Redesigning a minibinder against DUF3168

The target is DUF3168 from Gemmataceae, possibly one domain of a larger protein.

Target sequence: MASIQEELRAALGADPALTTLVGDRIYPGEIPDDEDPTPWLYYAVPESVPFEALDSPTDVRSEVEFHSLADTYATAKAVIDAVLRVVEGYRGDVLRSAFWDGTSEETTEDGYHHVVRMTVWWVKS

Starting minibinder: NEPDNMPFTGREKIVLMLMLKNFMMELEEHKKNPEKQEEIVKKFMEKLERFLKRRRERRERKAQQ

In silico complex, binder last:
Amino acid sequence: MASIQEELRAALGADPALTTLVGDRIYPGEIPDDEDPTPWLYYAVPESVPFEALDSPTDVRSEVEFHSLADTYATAKAVIDAVLRVVEGYRGDVLRSAFWDGTSEETTEDGYHHVVRMTVWWVKS
Amino acid sequence: NEPDNMPFTGREKIVLMLMLKNFMMELEEHKKNPEKQEEIVKKFMEKLERFLKRRRERRERKAQQ
């Protein structure tokens, strides 16, 4: 049974629009090197809260942060928009649902950093 | 005198911030496993050292124009 990080990586990597933008540069939990080409996509699961019951599988609510870094605003946004589209629509063996919590944007002199935060519900067996 | 700190670029700040956040998350995830925490610290220090080395090299190339 795949983890939610593995299911997310597979779903993201299967999307043609996203992979046209970032190629293989989708980094689950591993920070890219600072010389890696942009655009890239990084994500992490900073918090998970289990909801245990005696007679049923454990439901888990996780916070997932998706980060894009790109050379233009349009590219950074296109990456995050694709992530949102893929993840909100994704249903797999483990991941049950995902909800958009918000987006943030940061512009610097040499990069555009966009973040989408999502609440993900999945079943721990 | 003023500290001799080179300012980080915006991109460098973003990457460094993500490195620090990930490091803190990994330490908390393994807070009851001292051997794993030692590995996490070593990995982070190595990554930070590479980051700072590449930053110095970029600055030196720019200074040469």

Every structure and outcome here is a computer prediction, with binding judged by a model's interface score rather than measured.

Q: What happens when the binder takes G10V, R11W and K43Y?

A: The result is a large predicted loss, and the model cannot place the binder with confidence. In the starting design, the backbone of G10, in the first helix, hydrogen bonds to the target's E109 and D110. R11 reaches the target's D36, L69 and D110, while K43, in the second helix, only grazes its E30. Two bulkier residues may crowd the spot beside the target's acidic loop, though the three substitutions cannot be separated.

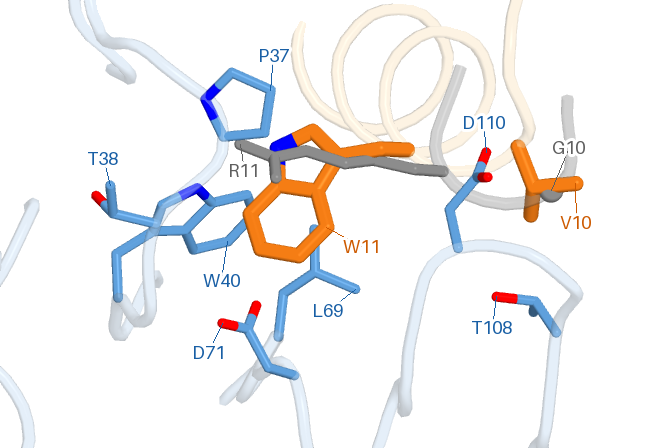
R11W and G10V near the target's W40, L69 and D110, with old side chains in gray, new ones in orange and target residues in blue. Only one of the repeated predictions is pictured each time, with dashes for its possible hydrogen bonds; the description keeps to bonds found in a majority of the models.

Q: How does the starting design respond to L18S and F51Y?

A: This candidate is far inferior by the score. The binder's L18 lies against the target's I31, W40, Y42 and H67. Serine hydrogen bonds to the I31 backbone but no longer reaches W40 or H67, and the binder's new Y51 leans on the target's D33. A small polar side chain is probably a poor cover for this largely aromatic patch.

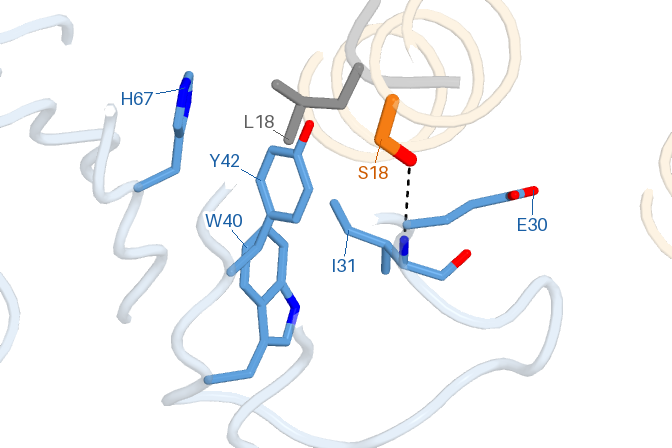
L18S beside the target's I31, W40, Y42 and H67.

Q: What about R11Q, L18F and R61K?

A: They bring a large predicted loss, with no reliable placement of the binder. Glutamine removes R11's positive charge from between the target's D36 and D110, and phenylalanine puts a rigid ring where leucine sat. Either could be responsible. The binder's R61 has no lasting target contact, so its conservative replacement is a less likely cause.

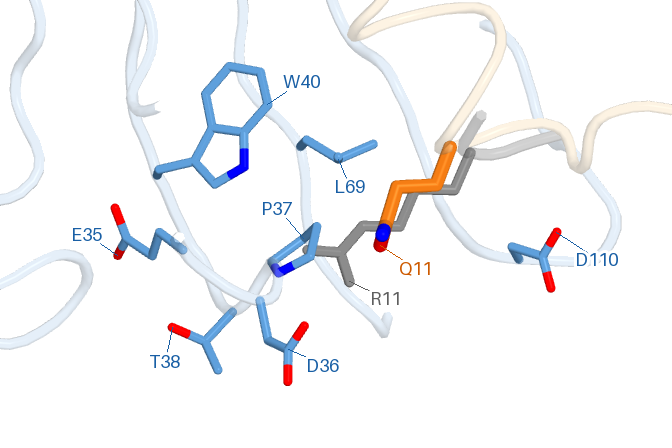
R11Q with the target's D36, L69 and D110.

Q: Where do M17R, N22H and E60L take the design?

A: They give a predicted gain, and this candidate becomes the best design so far. In the first helix, M17 only brushed the target's H113, whereas arginine forms a salt bridge with its E106. N22 hardly met the target, but histidine hydrogen bonds to the backbone of its G29 and rests on its E30. Position 60 stays out of contact. The new polar links plausibly outweigh the packing lost between the binder's L18 and M25 and the target's W40 and A44, respectively.

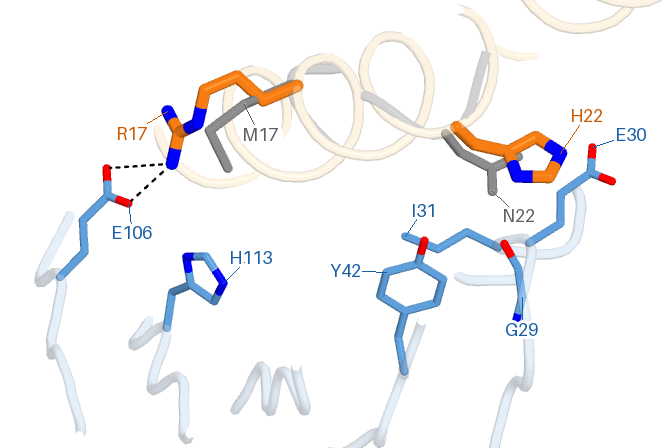
N22H and M17R with the target's G29, E30, E106 and H113.

Q: With those three carried forward, what do R17D, H22Y and R54E do?

A: The predicted loss is large, and the binder adopts a different pose. Aspartate at 17 gives up the salt bridge to the target's E106. Glutamate at 54, in the second helix, loses arginine's hold on the target's D33 and E35. Tyrosine at 22 ends up against the target's A44, V45 and P46. Both charge reversals put acid opposite acid, which may explain the move.

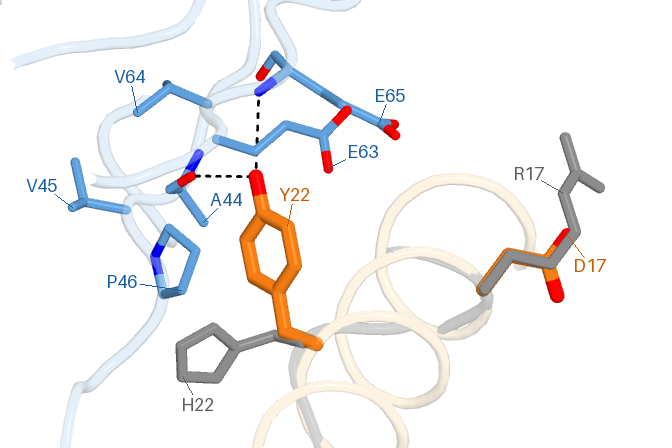
H22Y and R17D with the target's A44, V45, P46 and E65, the old binder overlaid on the new pose.

Q: How do I14T, M25W and K42R compare with the best design so far?

A: By the score they are far inferior. The binder's I14 packs against the target's E106 and H113, and the smaller threonine keeps only H113. Tryptophan at 25 meets the target's P46 just as methionine did, and position 42 stays clear of the target. The binder's H22 also loses its links to the target's G29 and E30, so the harm may extend along the helix.

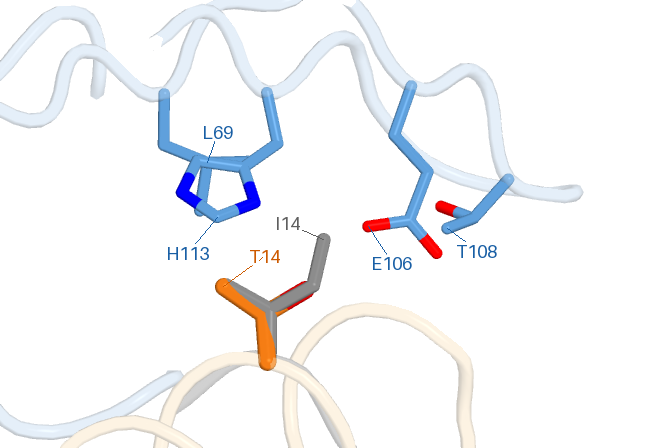
I14T near the target's L69, E106, T108 and H113.

Q: What follows from T9V, K47V and R54E?

A: A large predicted loss follows, and the model finds no dependable pose. T9, in the loop before the first helix, hydrogen bonds to the target's D110, and valine lacks its hydroxyl. K47, in the second helix, forms salt bridges with the target's E30 and D33 and a hydrogen bond to its I31 backbone, none of which a valine side chain can make. With R54 reversed too, the binder probably sheds too many partners for these acidic loops.

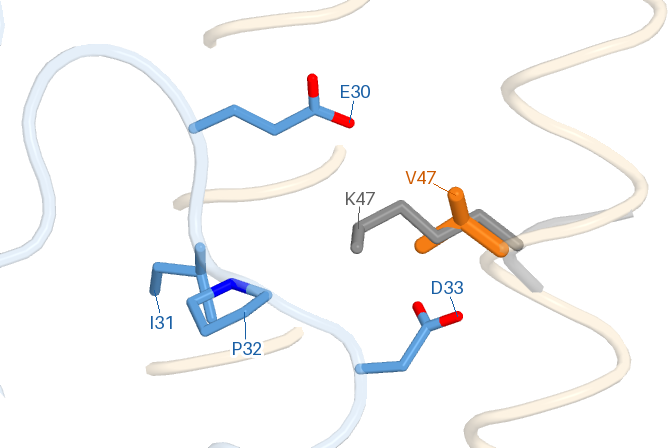
K47V with the target's E30, I31, P32 and D33, the variant overlaid on the earlier design's pose.

Q: How does the pair V15F and R54L fare?

A: It scores as far inferior. The binder's V15 touches the target's E35, while phenylalanine spreads across the target's I31 to D34 and reaches W40 and L69. Leucine at 54 still touches the target's E35 but cannot keep the salt bridge. The binder's G10 also loses its bond to the target's D110, and L18 slips off the target's I31. The broader packing apparently does not repay these losses.

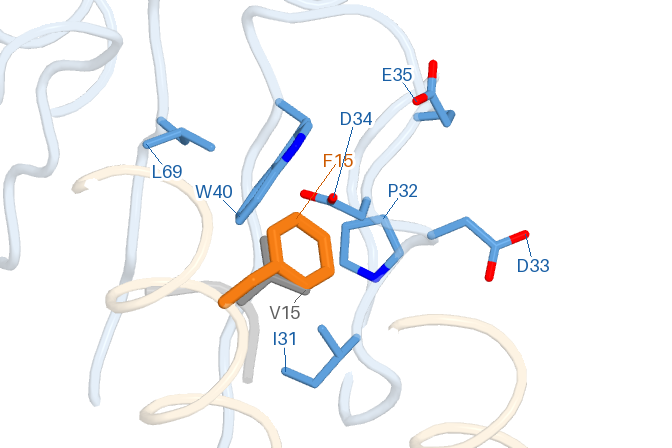
V15F among the target's I31, P32, D33, D34, W40 and L69.

Q: What is the effect of R11K, V15H and R17N?

A: The effect is a predicted loss. Lysine at 11 keeps the backbone bond to the target's D110 and adds a salt bridge with its D71. Histidine at 15 moves onto the target's P32, D34 and W40. Asparagine at 17, short and neutral, loses the target's E106. That missing salt bridge is a reasonable suspect, although the binder's L18 also leaves the target's Y42.

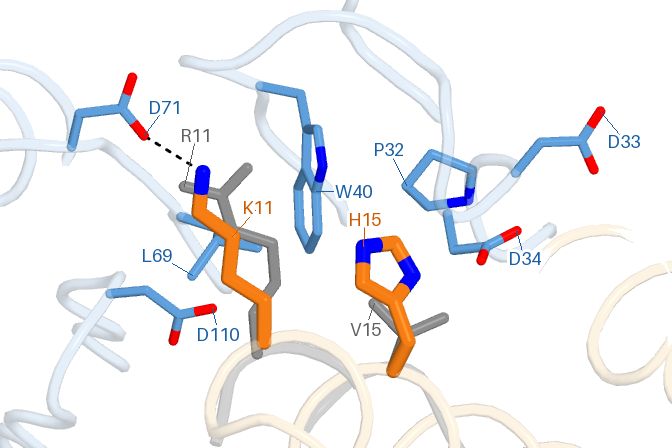
R11K and V15H with the target's P32, D34, W40, D71 and D110.

Q: What comes of combining G10V with M25N?

A: The model predicts a large loss and cannot settle on a pose. Both candidates with valine at 10 have now ended this way, suggesting that the close backbone approach to the target's E109 and D110 leaves little room for a branched side chain. However, asparagine at 25 also replaces a nonpolar partner for the target's P46, so G10V cannot take the blame alone.

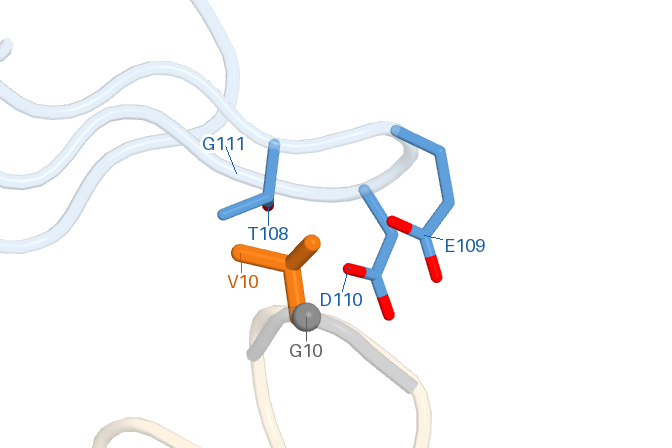
G10V beside the target's T108, E109, D110 and G111, the variant overlaid on the earlier design's pose.

Q: How do I14V, K47Q and R58Q perform?

A: They prove far inferior by the score. Valine at 14, like threonine, keeps the target's H113 but loses its E106. Glutamine at 47 merely skims the target's I31, without lysine's salt bridges. Glutamine at 58 trades a salt bridge with the target's D36 for packing on its E35. Removing two positive charges from the second helix likely weakens its attraction to this acidic stretch.

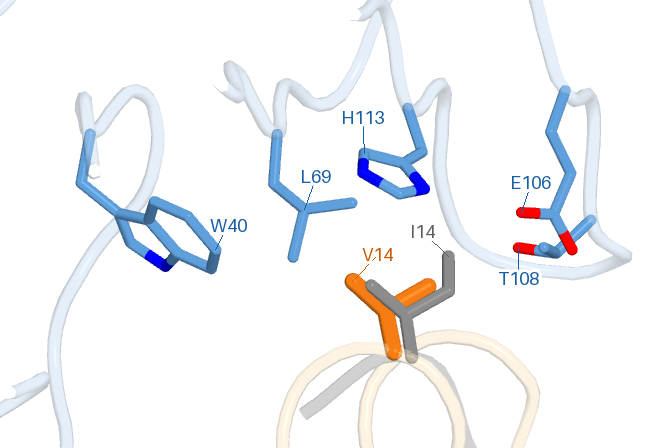
I14V near the target's L69, E106, T108 and H113.

Q: What do M19I and M25I do?

A: They deliver a predicted gain, making this the best design so far. Position 19 has no persistent target contact before or after, and isoleucine at 25 sits on the target's P46 as methionine did. Elsewhere, the binder's L18 regains the target's W40 and H22 settles against its G29, while K47 loses some packing on its E30. Less flexible side chains might seat the first helix better, but the contacts offer no clear explanation.

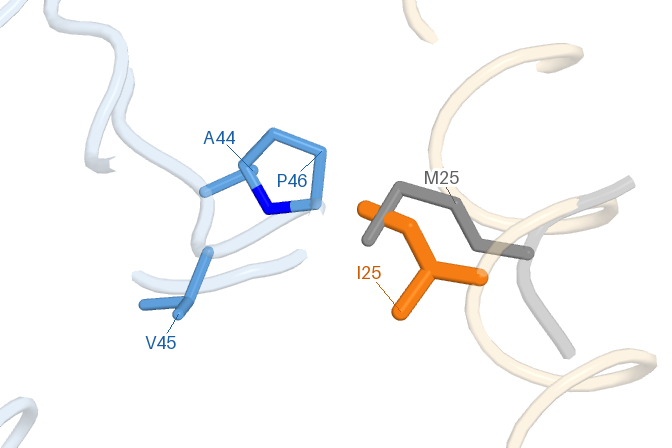
M25I beside the target's A44, V45 and P46.

Q: With both isoleucines kept, what happens on adding L18W and K47W?

A: There is a large predicted loss, and no trustworthy pose emerges. Leucine at 18 already spans the target's I31, W40, Y42 and H67, so tryptophan may simply be too big. At 47, tryptophan cannot supply the charge that pairs with the target's E30 and D33.

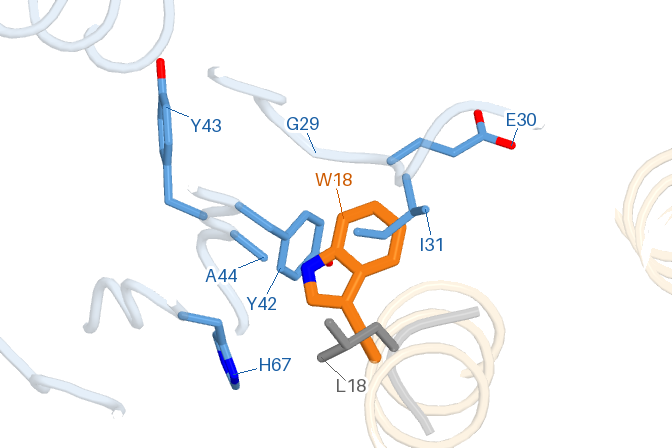
L18W with the target's I31, Y42, A44 and H67, the variant overlaid on the earlier design's pose.

Q: And what of I14T, L18F and K47M?

A: This candidate is far inferior by the score, with its placement left uncertain. Threonine shrinks the side chain facing the target's E106 and H113, and phenylalanine enlarges the one facing its aromatic patch. Methionine has roughly lysine's reach at 47 but lacks its charge. Any of the three could contribute.

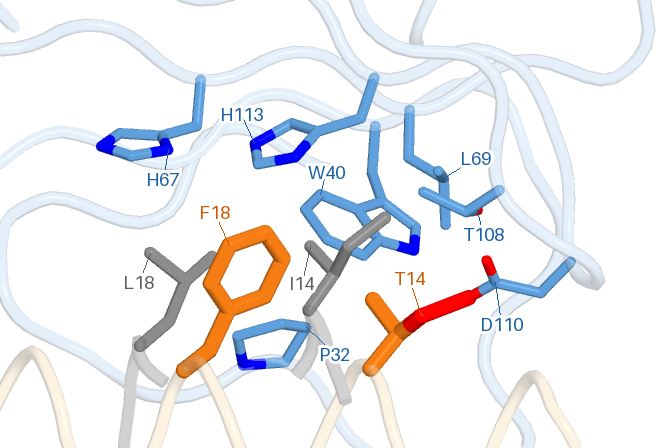
L18F and I14T with the target's W40, H67, L69 and H113.

Q: How does the design respond to K21R and H22N?

A: The prediction is essentially unchanged, so the best design so far stays. Arginine at 21 preserves lysine's salt bridge with the target's E65. Asparagine at 22 keeps the hydrogen bond to the target's G29 backbone and exchanges contacts with its E30 for contacts with Y42. Because asparagine was the starting residue, this hints that histidine was not essential to the earlier gain.

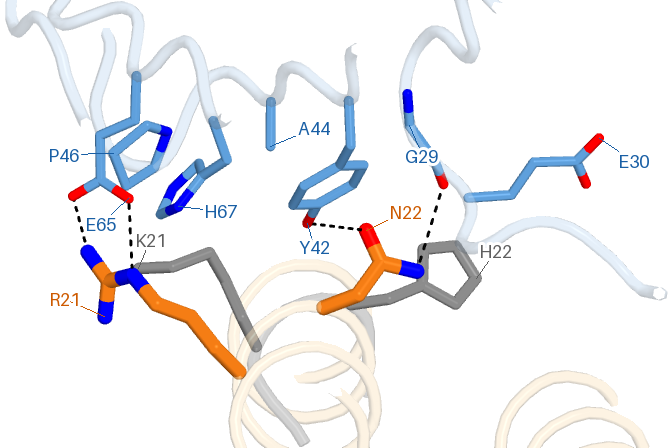
H22N and K21R with the target's G29, E30, Y42 and E65.

Q: What do L18Y and K21Y bring?

A: They bring a large predicted loss, and the model has no firm position for the binder. Tyrosine at 21 cannot form the salt bridge with the target's E65. At 18, every aromatic replacement has now appeared in a candidate without a reliable pose, which suggests crowding, though each came with other substitutions.

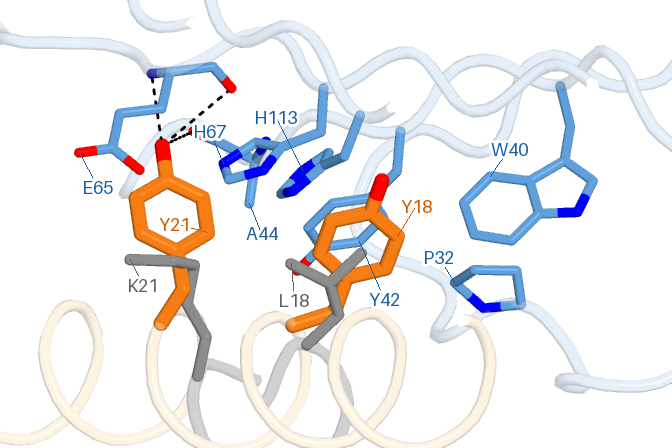
L18Y and K21Y with the target's W40, Y42, E65 and H67.

The best design overall carries M17R, M19I, N22H, M25I and E60L. It is far superior to the start by the score, and its predicted interface is confident.

Final sequence: NEPDNMPFTGREKIVLRLILKHFMIELEEHKKNPEKQEEIVKKFMEKLERFLKRRRERRLRKAQQ

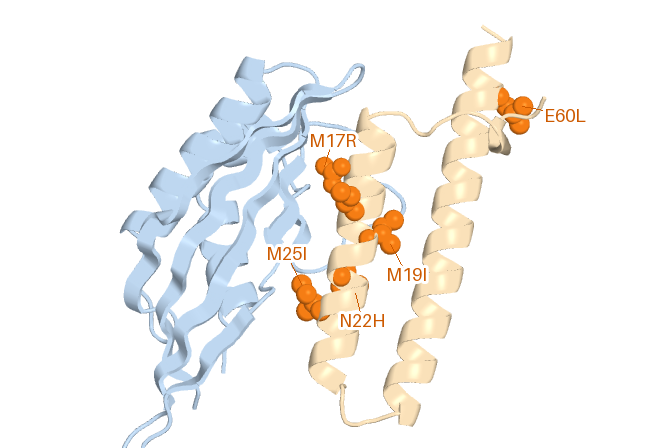
The whole final complex, with the target in pale blue, the binder in pale orange and side chains that differ from the start as orange spheres.

What this target wants has to be inferred, since no substitution was tested alone. The predictions favor a core of moderately sized nonpolar side chains on the binder's first helix: leucine at 18 against the target's I31, W40, Y42 and H67, isoleucine at 14 against its E106 and H113, valine at 15, and isoleucine at 25 against its P46. At the start of that helix, they favor T9, G10 and R11 holding the target's loop at E109 and D110.

Around the core, they favor positive charges facing the target's acids: R17 for E106, lysine or arginine at 21 for E65, and K47, R50, R54 and R58 along the target's loop from E30 to D36. Position 22 appears to suit histidine or asparagine, bonded to the target's G29 backbone. The predictions argue against neutralizing or reversing those charges, putting valine at 10, shrinking 14 or 18, and adding aromatic bulk at 15 or 18.